The starting design is a 93-residue helical minibinder set against the CinA C-terminal domain-containing protein of Alkalibacterium sp. 20. All structures and effects on binding here come from computer prediction, with nothing measured at the bench.

Target: MEKELTITAAESLTGGAFISLISSDTSAGSVLEGGIVTYSSDKKYKVLKVTRETINKFGVVSPECAIEMAEKSRKMFDADIGVGLTGVAGPSSLENQSPGTVWIGLSYKDEKPFAKHFYFGCERNENKRLAVLNAHELVRRMLLDKPINNQVYFEENR

Starting binder: SPKFMTLQIIYALGKIKYYKYVKKEYGDKGFKKKIKKKLKEVLKDMAEEDESFNPIADLSENLSDDDDDDDDDIMEELFKMLKKELKKLKKKQ

Predicted complex (target, then binder):
């Protein structure tokens, strides 16, 4: 019999939109453990405990940070799945990375965590919505053992 | 597992909500087509896991490849059916 599955997330650019979409249904309580929004670099360190080494060496818009956000949120909330969402919504750049640059990290039980890069190239709020949709698809693919590959699963008209 | 199915239903409901929101703001045929395609994929996967989802997956195949006004009615019915399945899963928990 498969174990029950629970999910949490640590969000930055998406500002809580990932968790909000899951919680919008009254049945969310059976799968959603919670989440945390560590919007500033400092709060990723102070509250979520992303290491200073990661932030100083790789920055917050990086696969390393996304992976740590996923791992730390999963452990913090004692969940099966942790999702880390970090990137540049825009209109300004961050860490010399253009608006629409997003890293989504996944941590699942004791498996090796990973991160996937996305580039959306849209306006600020579209970048945030696309990050949420692609994170949902990434979790779905991981759970169903589908190919992750380097494609963008949802994109605005291109 | 009931929690896995619960999560997948919530994802499908999210796609329907996003379809309505993006259609209102963009009117973008290509993006709407991609949302419809991904929704069909999710519902088909759910039906492979649980046969009670076969009617939902079957209805989703009526979503057109082109932008069609009938798609809004189909999306609303899919929403209702998915909400019903969530209630069943909640009672089992």

The binder's helix 1 lies along the target, with F4 against L143 and L144, I10 against I22, and Y18 against R129 and L133. Helix 2 brings E41 and D45 to the target's R140, while helix 4 rests near the target's D25 and S27. Each candidate is compared with the parent, the best design up to that point.

Y11→H, in helix 1, is predicted to improve binding. The tyrosine packs against the target's H136 and V139; the smaller histidine keeps H136 and hydrogen-bonds to the target's E137. The binder's Y18 also gains contacts with the target's E126 and L130, although binder K38 loses its salt bridge to E137. The new polar contacts may outweigh that loss. This candidate becomes the parent.

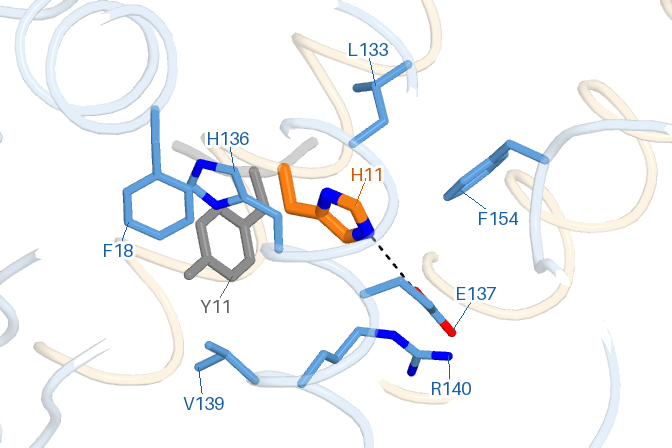
Y11→H beside H136, E137 and V139, with the old side chain gray, the new one orange and target residues blue. These views use one predicted model apiece and draw its polar contacts as dashes; only those that persist from model to model count as bonds in the text.

With L7→Y and Q8→L in helix 1, the modelled interface deteriorates sharply, and no reliable placement is found. In the parent, L7 sits against the target's V31, while Q8 only grazes its R140 and L144. Tyrosine may be too bulky for the leucine's spot, but the two swaps cannot be judged separately.

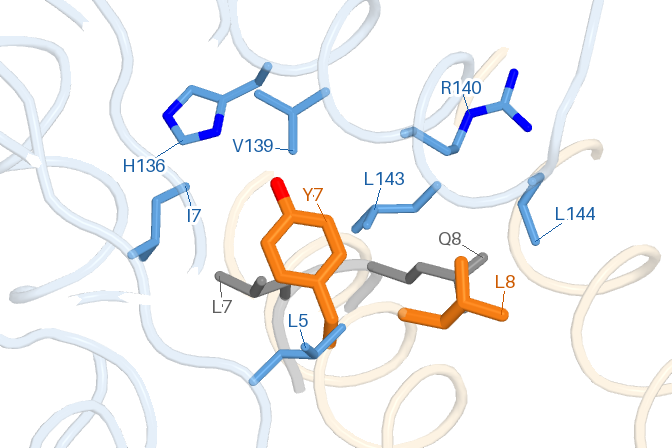
L7→Y and Q8→L near the target's L5, I7, R140 and L144.

F31→L in helix 2, paired with K90→I in helix 4, is predicted to impair binding severely, leaving the docking uncertain. F31 makes only glancing contact with the target's F154, and K90 hydrogen-bonds to the target's T26. Isoleucine's side chain cannot make that bond, which could be part of the cost.

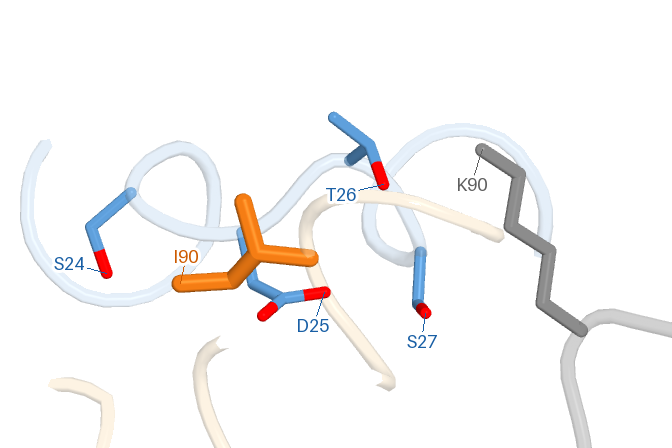
K90→I overlaid on the parent's pose, near the target's T26 and S27.

Combining V42→A in helix 2 with L86→F in helix 4 makes the modelled interface deteriorate badly, with no dependable pose. The parent's V42 packs against the target's R140, and L86 against its D25 and S27. Alanine may leave a gap or phenylalanine may crowd the surface, and this pair cannot tell us which.

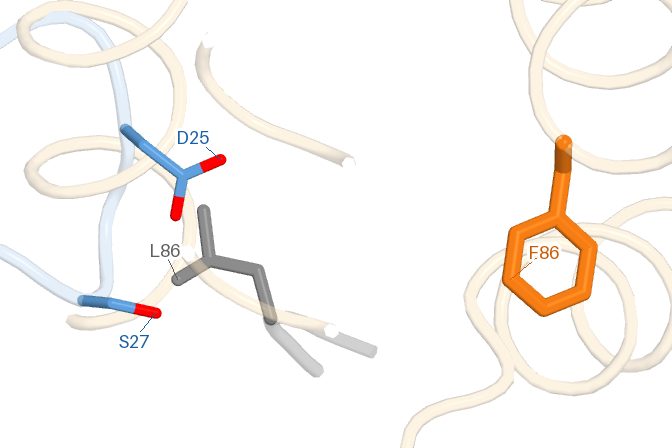
L86→F overlaid on the parent's pose, beside the target's D25 and S27.

The modelled interface improves with K38→N in helix 2. The lysine touches the target's Y153 but sits close to the like-charged R141. Neutral asparagine packs against the target's V152 and hydrogen-bonds to E137, as binder H11 gives up its own bond to that residue. Binder E41 also gains a salt bridge to the target's K146. Less repulsion along this basic stretch is a plausible explanation, and N38 joins H11 in the new parent.

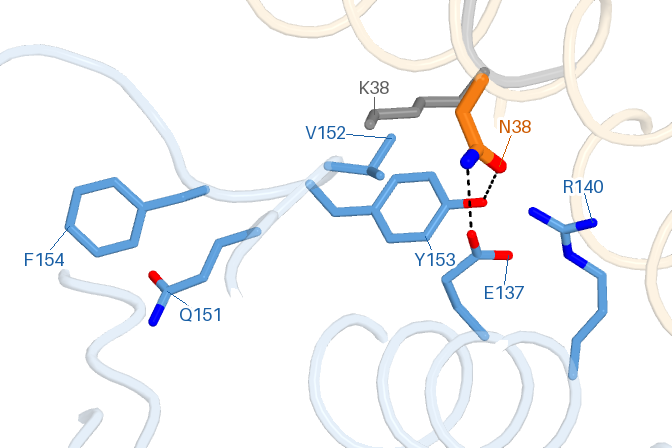
K38→N among the target's E137, V152 and Y153.

E41→Q, further along helix 2, is predicted to impair binding heavily, and the binder finds no convincing position. The glutamate forms salt bridges with the target's R140, R141 and K146, despite lying near the acidic E137. Glutamine has almost the same shape without the charge, so the negative charge is probably what this cluster needs.

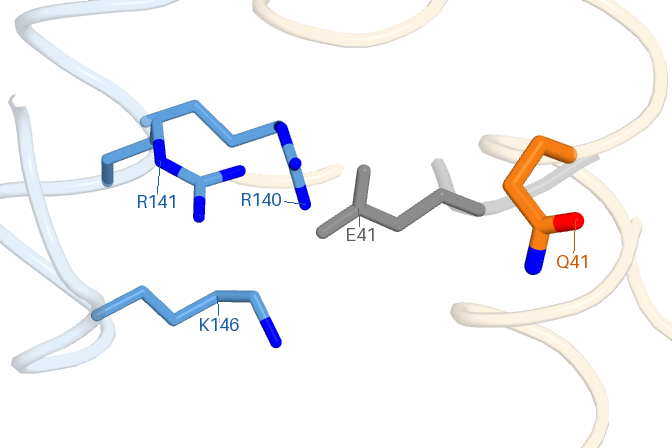
E41→Q overlaid on the parent's pose, facing the target's R140, R141 and K146.

For H11→Y together with Y18→R in helix 1, the modelled interface deteriorates drastically and the pose becomes unreliable. H11 packs against the target's H136 and E137. Y18 hydrogen-bonds to the target's E126 and lies across R129, L130 and L133. Arginine would replace that ring with a positive charge beside R129. Since the starting design docks with Y11, position 18 is the likelier cause, though it is not tested alone.

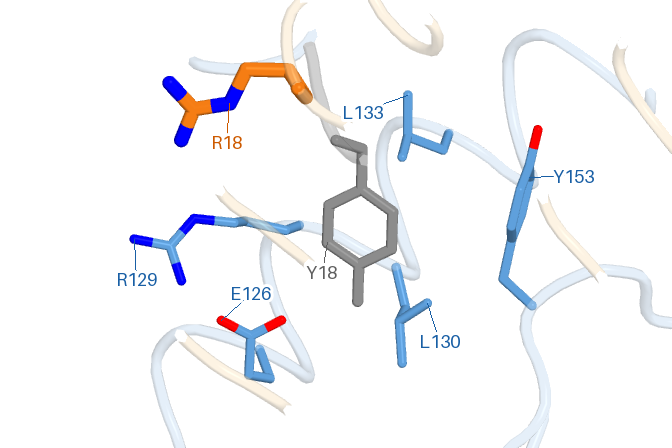
Y18→R overlaid on the parent's pose, near the target's E126, R129, L130 and L133.

Two helix 2 swaps, I35→L and E41→R, are predicted to impair binding greatly, with no trustworthy complex emerging. I35 packs against the target's Y153, and leucine changes its branching. Arginine at 41 would face the three basic target residues that glutamate pairs with. Repulsion fits the E41→Q result, but I35→L may contribute too.

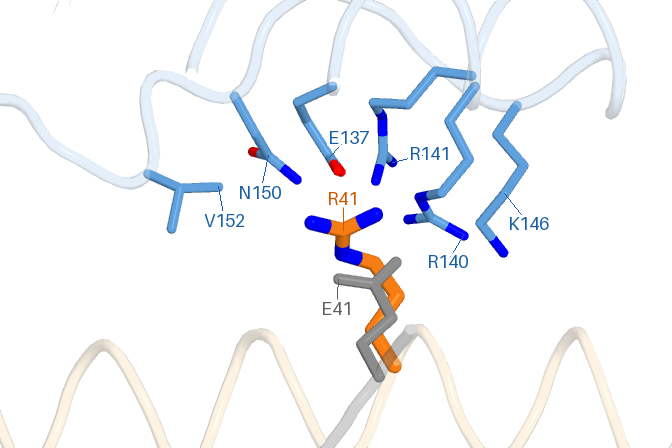
E41→R overlaid on the parent's pose, near the target's R140, R141 and K146.

Under H11→R alone, the modelled interface deteriorates so far that the placement is uncertain. Histidine nestles against the target's H136 and E137. Arginine could in principle pair with E137, but it is long, flexible and charged, and the target's R140 is close by. Both residues that dock at this position have flat rings, which may suit it better.

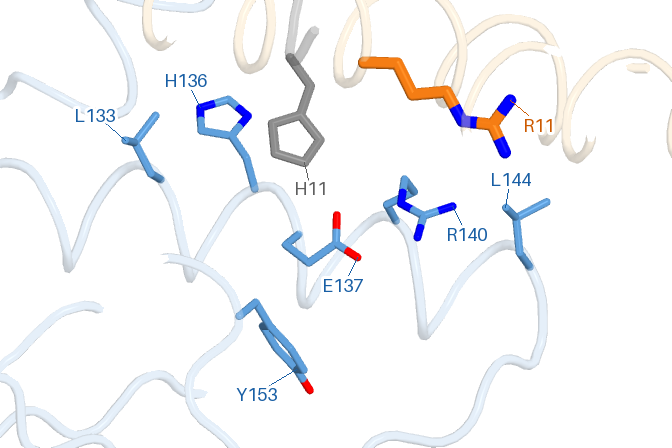
H11→R beside the target's H136, E137 and R140.

D28→E, in the loop after helix 1, is predicted to impair binding substantially. The aspartate has no consistent target contact, whereas the longer glutamate comes near the target's E156, another negative charge. Far away, binder K3 loses its salt bridge to the target's E4 and its contact with L5. Repulsion may start the trouble, though the local contacts do not explain those distant changes.

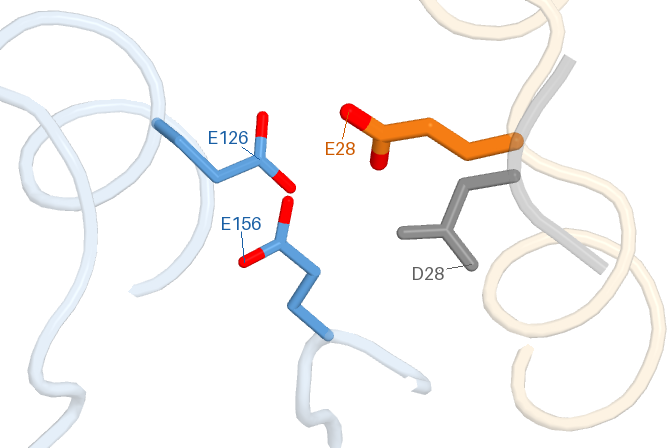
D28→E near the target's E126 and E156, with the parent overlaid on the new pose.

F31→A with K34→Q, both in helix 2, leaves predicted binding essentially unchanged. F31 touches the target's C122 in this parent, and alanine makes no lasting contact. K34 packs against the target's V152 and E156 and hydrogen-bonds to the backbone of F154; glutamine rests on Y153 and F154 instead. This edge of the interface seems tolerant, unless the swaps offset each other. The parent stays.

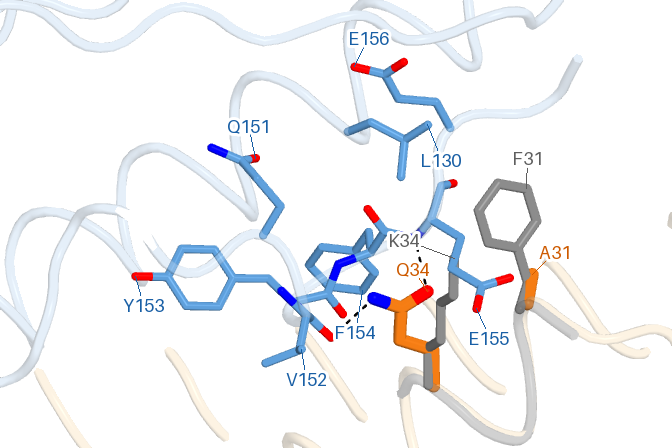
F31→A and K34→Q near the target's V152, Y153, F154 and E156.

K3→N and H11→Y, both in helix 1, are together predicted to improve binding. Asparagine gives up the lysine's salt bridge to the target's E4, but hydrogen-bonds to E4, S30 and the backbone of L5, while keeping the bond to the backbone of S30. Tyrosine retains histidine's packing on the target's H136 and E137, extends it to L133 and R140, and hydrogen-bonds to E137, a bond it lacks in the starting design.

Either swap could be responsible, and the best residue at 11 may depend on its surroundings. Both carry forward with N38. That Y11 works here also adds to the suspicion on Y18→R.

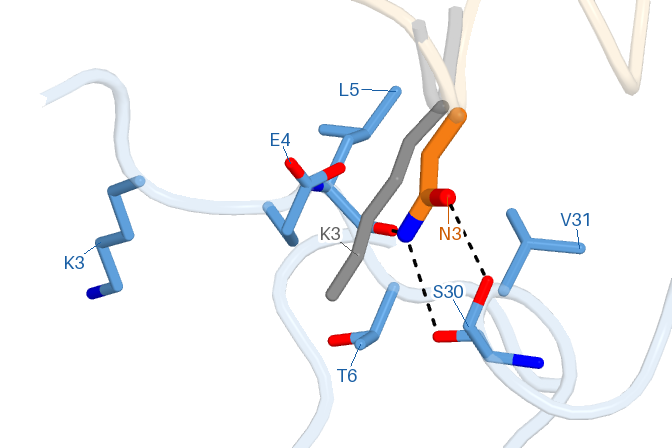
K3→N among the target's E4, L5, S30 and V31.

With I10→S in helix 1, the modelled interface deteriorates steeply. Isoleucine packs against the target's L21 and I22, while serine just brushes I22 and A28. Binder F4 also loses contact with the target's R140, and Y11 with L133. A small polar side chain probably leaves this hydrophobic patch underfilled.

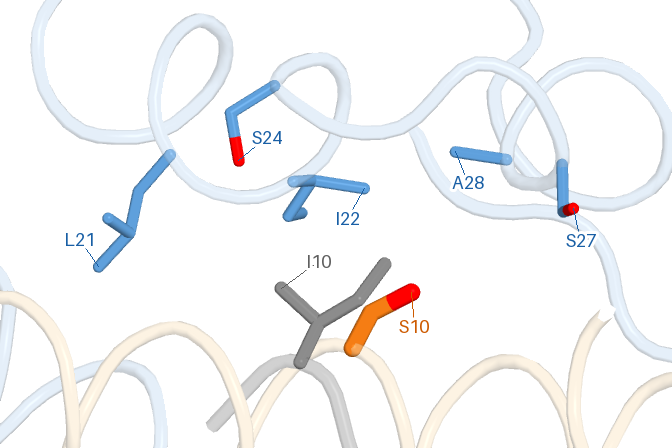
I10→S beside the target's L21, I22 and A28.

P2→I, at the start of helix 1, is predicted to impair binding. Proline rests on the target's E4; isoleucine contacts L5 instead, and the pose shifts. Binder N3 trades its side-chain bonds to the backbone of the target's L5 and S30 for other hydrogen bonds. Proline's rigidity may help hold N3 in place.

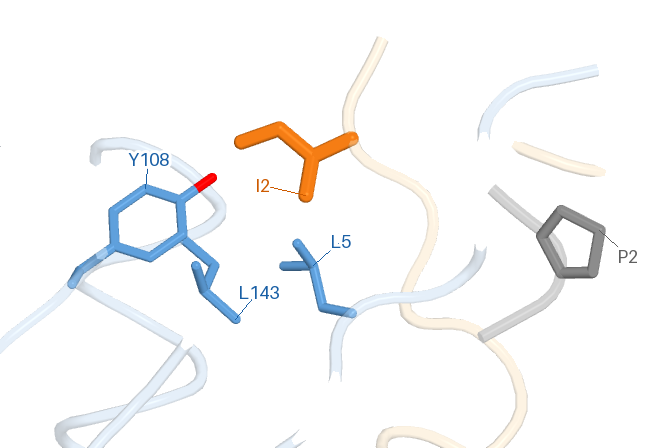
P2→I near the target's L5, Y108 and L143, with the parent overlaid on the new pose.

The modelled interface deteriorates with Y26→F, at the far end of helix 1. Tyrosine packs against the target's E126, which phenylalanine hardly reaches. Only the hydroxyl differs, so it probably suits this acidic neighbour, even though it forms no hydrogen bond to it in the parent.

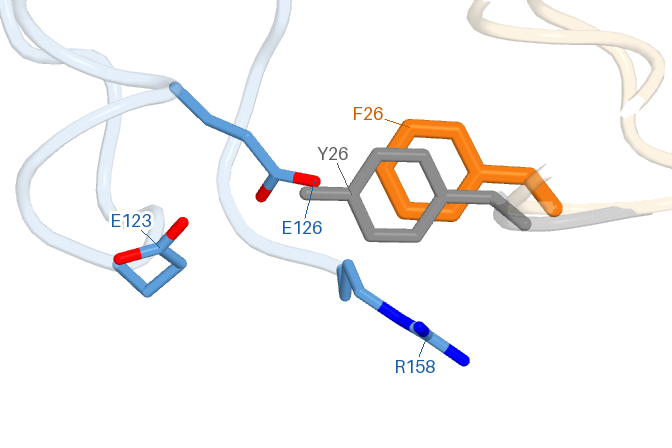
Y26→F near the target's E123, E126 and R158.

The best design overall carries K3→N and K38→N, with position 11 back at its original tyrosine. It is predicted to bind far better than the start, and its interface is modelled with confidence.

Final binder: SPNFMTLQIIYALGKIKYYKYVKKEYGDKGFKKKIKKNLKEVLKDMAEEDESFNPIADLSENLSDDDDDDDDDIMEELFKMLKKELKKLKKKQ

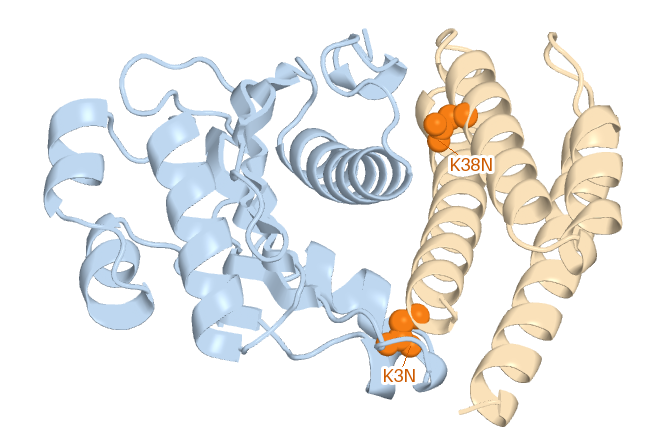
The final complex, with the target pale blue, the binder pale orange and side chains that differ from the start as orange spheres.

For this target, the predictions favor a helix 1 with a substantial hydrophobic side chain at 10 against the target's L21 and I22, a ring at 11 beside H136 and E137, and tyrosine at 26 near E126. Proline at 2 is preferred to isoleucine, and asparagine fits well at 3. F4, L7 and Y18 supply further packing, though none is tested alone.

On helix 2, they favor neutral asparagine at 38 and an acid at 41, which works alongside D45 to engage the target's R140, R141 and K146. Binder positions 31 and 34 look more forgiving. The changes to avoid are arginine at 11, serine at 10, glutamate at 28, removing the hydroxyl at 26, and losing or reversing the charge at 41.